# Side-chain swaps in a minibinder against a DUF5615 protein

The target was a bacterial DUF5615 domain-containing protein.

Target sequence: MRVLLDECVTRHLKREFIGQEVHTVEEAGLKGLQNGRLLQAASGKYDVLVTVDQNVRYQQNFNATTIAVIILKARRSTYPLLKPLMPKVLALIARMKPGEVVVVD

Starting binder: DEFERSERYYRRMEGLPYEEAMEYLRQAGELSEQQKRRLIARYRRARFARLTREELRRLLERLKRSRYGSQNAIDDLRMDIKDRQ

Predicted complex (target, then binder):
């Protein structure tokens, strides 16, 4: 799967996406974009957006894009706190459907 | 619009030392907390990318004693230092 890491997700999480093509928003040329703008720009180029921004859920419903969204829920958006969520994320990526939004905590 | 406002703040921040950028953003009453988090993440990534391992270590030690040395900043610096081989 082609995975996009949202701007607030630490780039150090990239190493945890085994078997996936992963880009940061910087690598994708999408710096500063968020919510609906990010979803529209990433759709068709990426299969999954990984974010910590809860508001993306509402924007996905409104924009009806094909990109799937994983929202990571942790006390802080740092590598030590996000890494433990990765087994759930990888299992989820293996079975997510287009446009699906799932929260992992 | 919201995107243009965010870009104006970022352009001012990118030329500031870390503590001044954080203080500038702290005073930005028109920005939501999520907008501030996004700008902080962008600023840190750009600034840390330009630093050597030793410069990152000096910044880490400085931030450990600073009121602007949040746990997020410290965690990010430690990871960047580890990756600089």
């Amino acid at each position: 799967m082609r995975v996009l890491l949202d701007e607030c997700v630490t780039r150090h999480l990239k190493r945890e996406f085994i078997g996936q093509e992963v880009h940061t928003v910087e690598e994708a040329g999408l710096k500063g974009l968020q919510n609906g703008r990010l979803l529209q720009a990433a759709s068709g180029k990426y299969d999954v957006l990984v974010t910590v921004d809860q508001n993306v859920r509402y924007q996905q419903n409104f924009n009806a894009t094909t990109i799937a969204v994983i929202i990571l829920k942790a006390r802080r958006s740092t590598y030590p706190l996000l890494k433990p969520l990765m087994p759930k994320v990888l299992a989820l990526i293996a079975r997510m459907k287009p446009g699906e939004v799932v929260v992992v905590d | 619009d919201e995107f243009e406002r965010s870009e104006r703040y970022y352009r001012r921040m990118e030329g500031l030392p870390y503590e001044e950028a954080m203080e500038y953003l702290r005073q930005a009453g028109e920005l939501s907390e999520q907008q501030k988090r996004r700008l902080i993440a962008r600023y840190r990534r750009a600034r840390f990318a330009r630093l050597t391992r030793e410069e990152l270590r000096r910044l880490l030690e400085r931030l450990k004693r600073s009121r602007y040395g949040s746990q997020n900043a410290i965690d990010d610096l430690r990871m960047d230092i580890k990756d600089r081989q």

All structures and outcomes here are a model's predictions, unverified by experiment.

## Trial 1: R53L

Binder R53, in helix 4, had no lasting contact with the target. Modeling suggested that the binder gained affinity upon R53L, and the variant became the incumbent. Leucine made no lasting contact either, and small shifts elsewhere did not explain the gain.

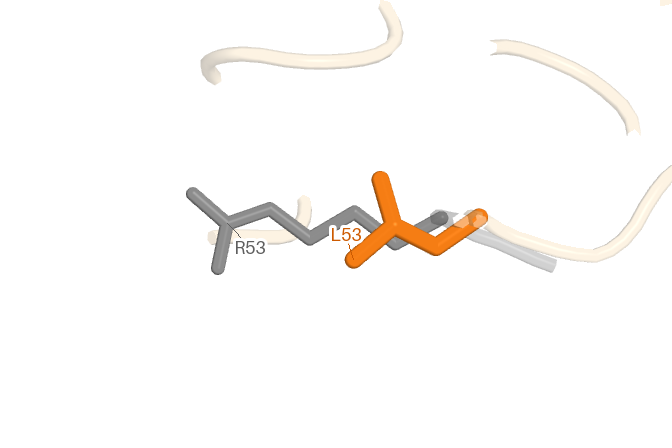
R53L, with the old side chain gray and the new one orange; target residues, blue in these close-ups, are too distant to appear. Dashes in these pictures mark polar contacts in a single prediction; the text counts only contacts that most of the models share.

## Trial 2: R37Q

Binder R37, in helix 3, only grazed target C8. One would expect R37Q to bind more weakly than the incumbent, and it was dropped. Glutamine found no steady partner, while binder Q34 lost its hydrogen bond to target D53 and binder A41 left target C8. The swap may have loosened this stretch of helix.

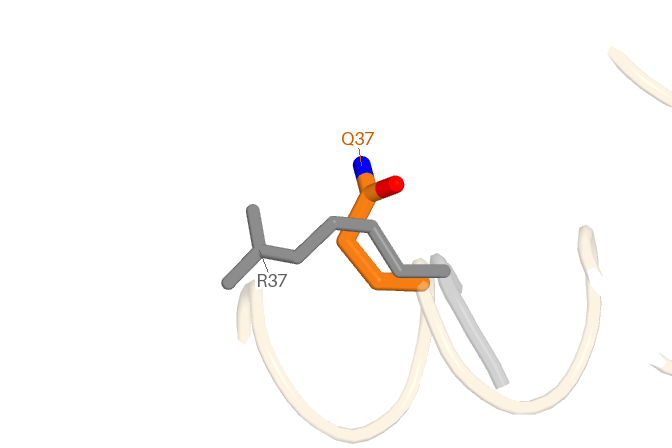
R37Q, with no target residue near enough to draw.

## Trial 3: R45N

Binder R45, in helix 3, hydrogen-bonded to the backbone of target E7 and V9 and lay against target E26. R45N showed essentially no change in predicted affinity, so the incumbent stayed. Asparagine gave up E26 but kept both backbone bonds and added bonding to target R11. A neutral hydrogen-bond donor apparently sufficed.

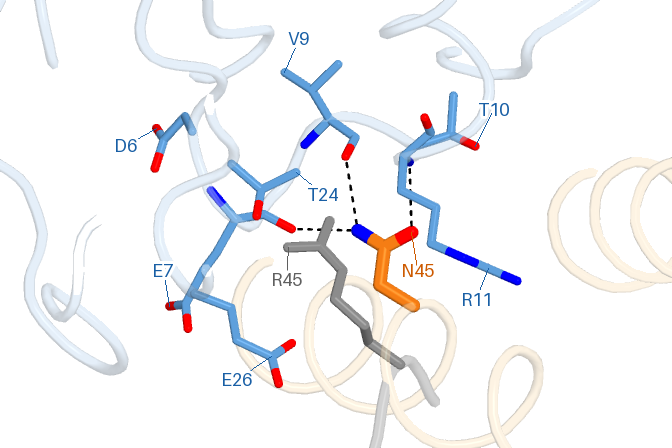
R45N beside target E7, V9, R11 and E26.

## Trial 4: F3Y/R37F

Binder F3, in helix 1, rested against target L33 and R37, while the binder's own R37 brushed target C8. F3Y/R37F rendered the binder more potent in the model and became the incumbent. Y3 kept the same partners, and F37 settled against target C8 and V52. An aromatic ring plausibly suited that nonpolar patch, though this trial could not divide the credit.

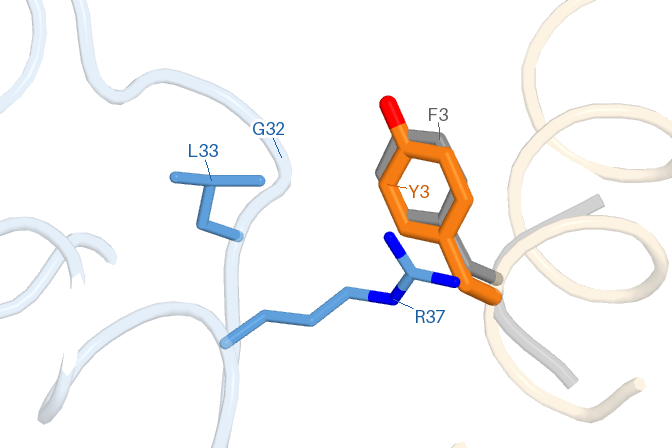
F3Y beside target G32, L33 and R37.

## Trial 5: N72K/D76R

In helix 5, binder N72 leaned on target T78, and binder D76 skimmed target T10 and H12. Modeling suggested a large loss of affinity upon N72K/D76R, which was discarded. The variant could not be placed reliably on the target. Added positive charge near target R76 and R11 may have been repulsive, but neither swap was tested alone.

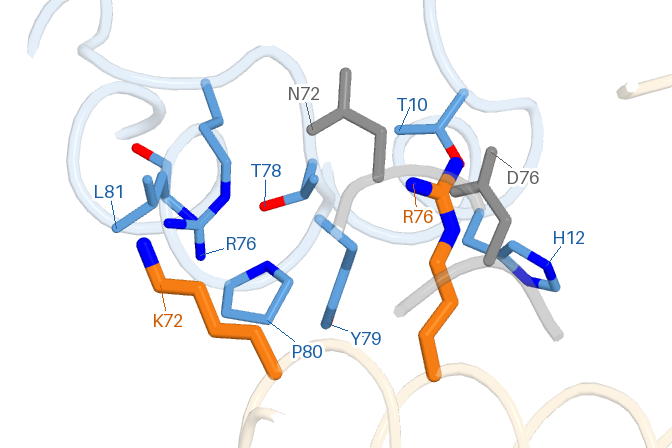
N72K/D76R laid onto the incumbent's pose, near target T10, H12, R76 and T78.

## Trial 6: D1E/M79R

Binder D1, at the N-terminus, formed a salt bridge with target R37, and binder M79, in helix 5, nestled against target H12 and Y79. One would expect D1E/M79R to bind far more weakly, so the incumbent stood. No dependable binding arrangement emerged. D1E preserved charge, making the likelier culprit M79R, which put a cation against two rings close to target R15.

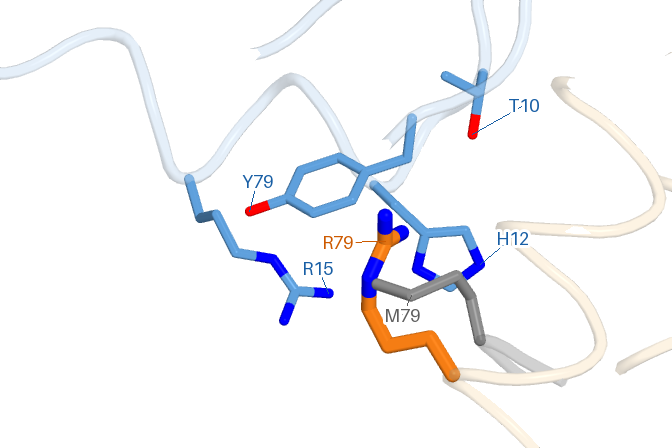
M79R laid onto the incumbent's pose, near target H12, R15 and Y79.

## Trial 7: D75E/M79A

Binder D75, in helix 5, touched and hydrogen-bonded to target T78, while binder M79 covered target H12 and Y79. D75E/M79A showed a large loss in predicted affinity and was set aside. Its position on the target was uncertain. Alanine was probably too short to cover those rings, although the longer acid could also have contributed.

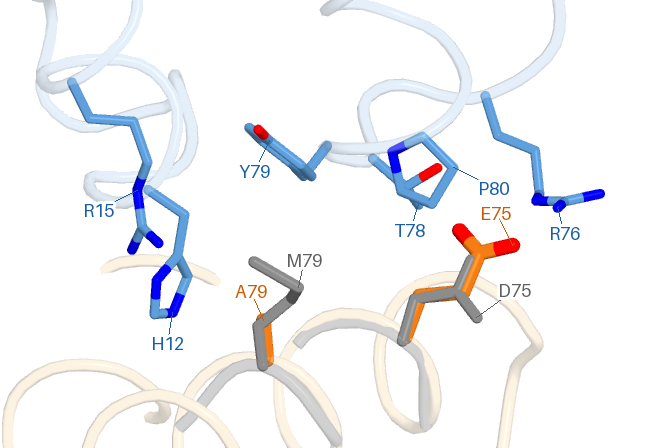
D75E/M79A laid onto the incumbent's pose, near target H12, T78 and Y79.

## Trial 8: F37Q

Binder F37 sat against target C8 and V52. F37Q rendered the binder far less potent in the model, and phenylalanine was retained. As in trial 2, glutamine held no steady contact and binder A41 came away from target C8. This single swap supported the inference that the patch favored a large hydrophobic partner.

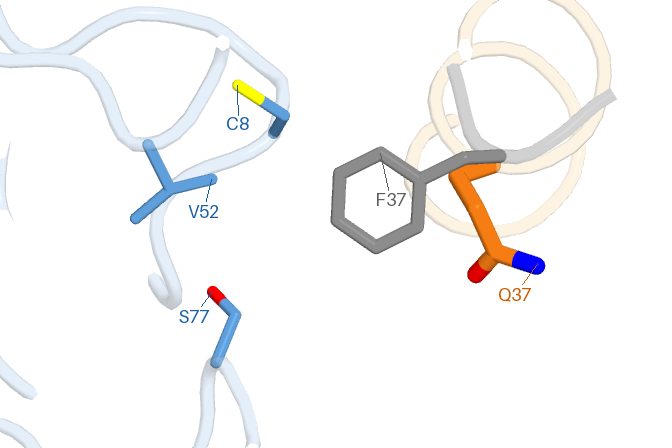
F37Q beside target C8, V52 and S77.

## Trial 9: A41M/D83W

Binder A41, in helix 3, touched target C8. Binder D83, in helix 5, hydrogen-bonded to target H12 and formed a salt bridge with target R15. Modeling suggested that the binder lost much affinity upon A41M/D83W, which was not kept. M41 still met C8, and W83 lay against H12 and R15 without either polar bond. Losing those bonds, crowding at position 41, or both could have been responsible.

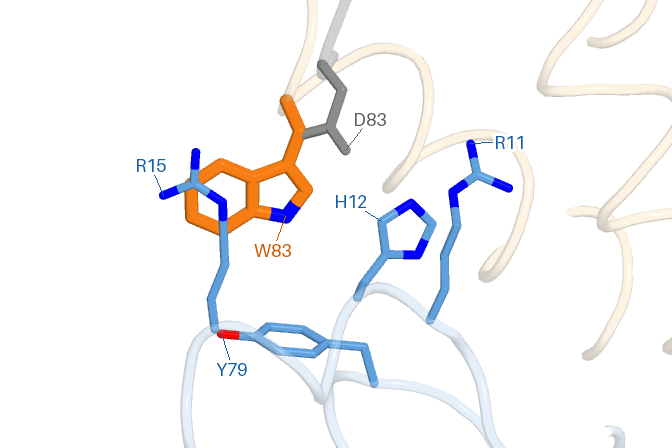
D83W beside target R11, H12, R15 and Y79.

## Trial 10: E7G/D75E

Binder E7, in helix 1, grazed target G32, and binder D75 hydrogen-bonded to target T78. One would expect E7G/D75E to bind about as tightly as the incumbent, which stayed. G7 had no steady contact. E75 lost the hydrogen bond but rested on target T78 and P80, and binder D76 gained a bond to target T10. This apparent tolerance of D75E pointed toward M79A as the problem in trial 7.

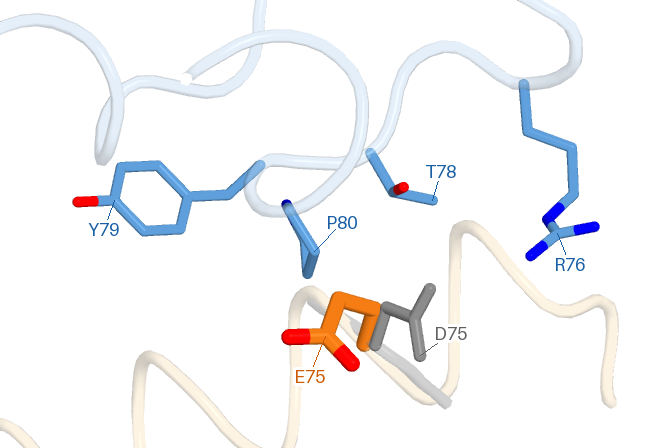
D75E beside target R76, T78 and P80.

## Trial 11: R38G/N72L

Binder R38, in helix 3, formed salt bridges with target D6 and D53 and lay along target Q34. Binder N72 touched target T78. R38G/N72L showed a steep fall in predicted affinity and was dropped. The model found no convincing complex. Glycine removed the charge pairing and may have weakened the helix, though N72L's share was unknown.

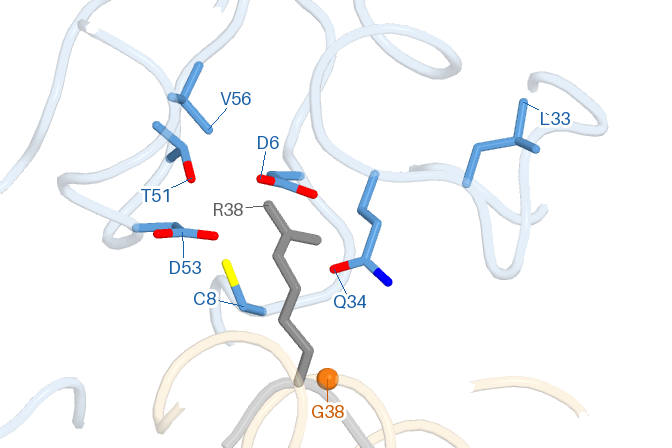
R38G laid onto the incumbent's pose, near target D6, Q34 and D53.

## Trial 12: Q34S

Binder Q34, in helix 3, both hydrogen-bonded to target D53 and pressed against it. Q34S rendered the binder less potent in the model and was not adopted. Serine kept the bond but lost the packing, suggesting that glutamine's length mattered as well as its polar tip.

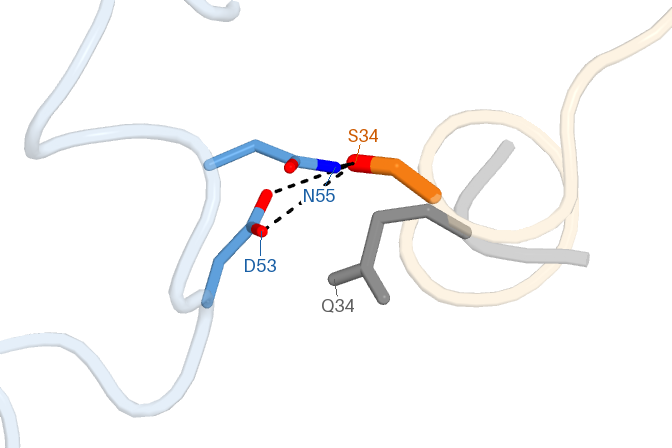
Q34S beside target D53 and N55.

## Trial 13: S6A/N72D

Binder S6, in helix 1, lightly touched target Q34, and binder N72 rested on target T78. Modeling suggested a loss of affinity upon S6A/N72D, leaving the incumbent in place. A6 had no steady contact, while D72 kept T78 and added a salt bridge with target R76. That bridge apparently did not offset other costs, perhaps the missing serine hydroxyl or binder R38's reduced packing against target D53.

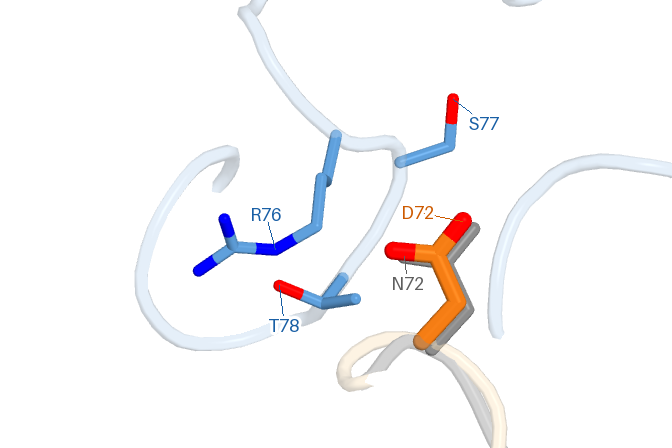
N72D beside target R76, S77 and T78.

## Trial 14: R38N

Binder R38 paired with the target acids D6 and D53. One would expect R38N to bind far more weakly than the incumbent, and arginine stayed. The variant could not be positioned with confidence. Short, neutral asparagine presumably could not replace a long cation bridging two carboxylates.

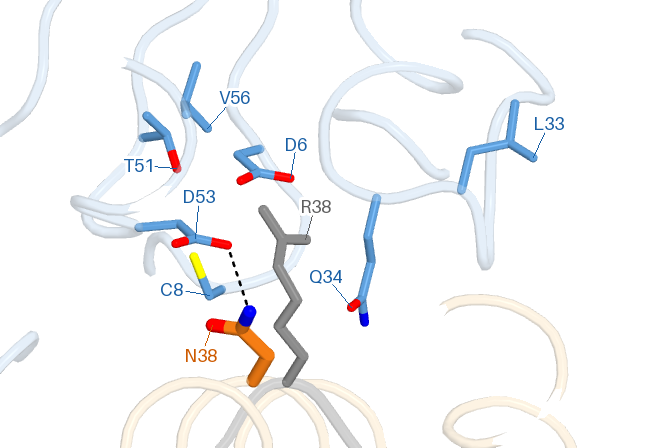
R38N beside target D6, Q34 and D53.

## Trial 15: S6A/R45E

Binder S6 brushed target Q34, while binder R45 bonded to the backbone of target E7 and V9 and formed a salt bridge with target E26. S6A/R45E showed a large loss in predicted affinity and was discarded. A6 again lacked a partner. E45 paired with target R11, but lost the backbone bonds and brought negative charge near E26. Unlike asparagine, glutamate could not donate side-chain hydrogen bonds, a plausible cause, though S6A may have contributed.

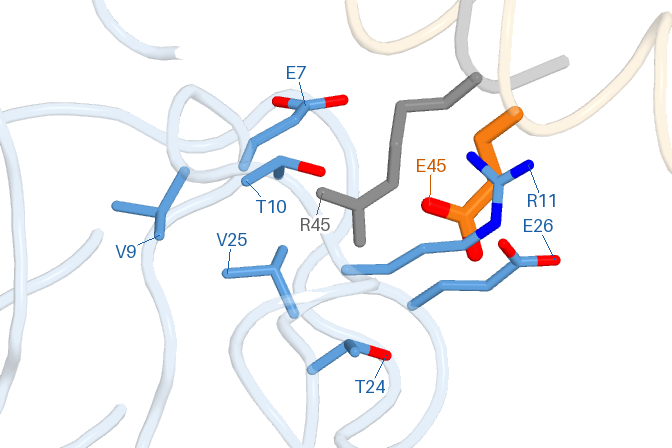
R45E beside target E7, V9, R11 and E26.

## Trial 16: R38M

Binder R38 ran alongside target Q34 and bridged target D6 and D53. R38M rendered the binder far less potent in the model and was not kept. No reliable complex was found. Methionine offered length without charge, so all the swaps here were consistent with a need for arginine's charged head.

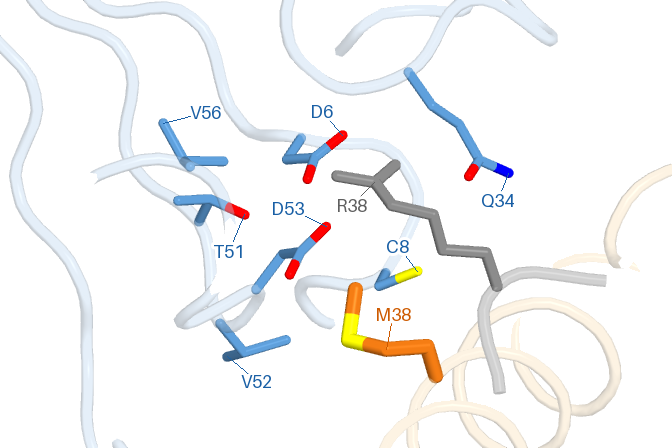
R38M beside target D6, Q34 and D53.

## Trial 17: D76E

Binder D76 made only glancing contact with target T10 and H12. Modeling suggested that the binder gained affinity upon D76E, which became the incumbent. E76 hydrogen-bonded to target T10, and binder D83 added a salt bridge with target R11. The extra methylene probably gave better reach while preserving negative charge beside a basic surface.

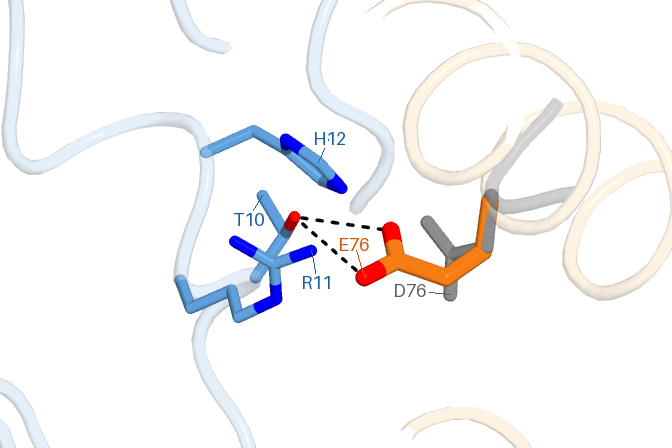
D76E beside target T10, R11 and H12.

## The final design and the target's preferences

The best design carried F3Y/R37F/R53L/D76E. It was predicted to bind far better than the starting binder, with a confidently modeled interface.

Final binder: DEYERSERYYRRMEGLPYEEAMEYLRQAGELSEQQKFRLIARYRRARFARLTLEELRRLLERLKRSRYGSQNAIDELRMDIKDRQ

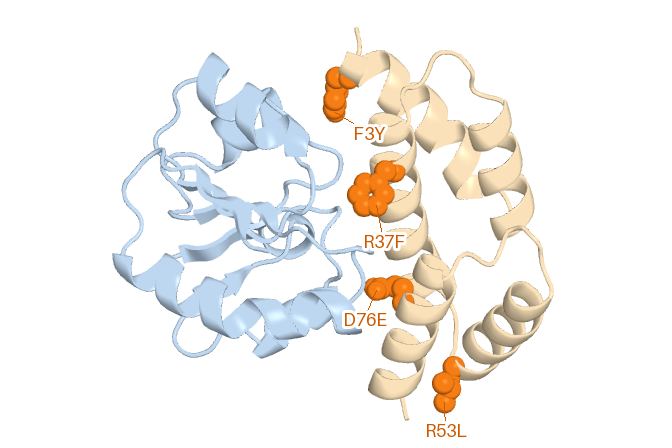
The final complex, with the target pale blue, the binder pale orange and the changed side chains as orange spheres.

Binder helices 3 and 5 carried most of the interface. On helix 3, the predictions favored arginine at 38 against target D6 and D53, phenylalanine at 37 over target C8 and V52, and glutamine rather than serine at 34. Position 45 appeared to need a hydrogen-bond donor for the backbone of target E7 and V9, with arginine and asparagine both serving.

On helix 5, the predictions favored methionine at 79 against target H12 and Y79, surrounded by acids. Binder D75 paired with target R76, E76 reached target T10, and D80 and D83 engaged target R11 and H12, with D83 also meeting R15. Away from the interface, leucine was favored at 53 for reasons the contacts did not reveal.

The predictions argued most clearly against neutral residues at binder position 38 and glutamine at 37. Paired swaps also cautioned, less certainly, against an acid at 45, added positive charge on helix 5, alanine at 6 or 79, and bulk at 41 or 83. A new salt bridge did not by itself ensure better predicted binding.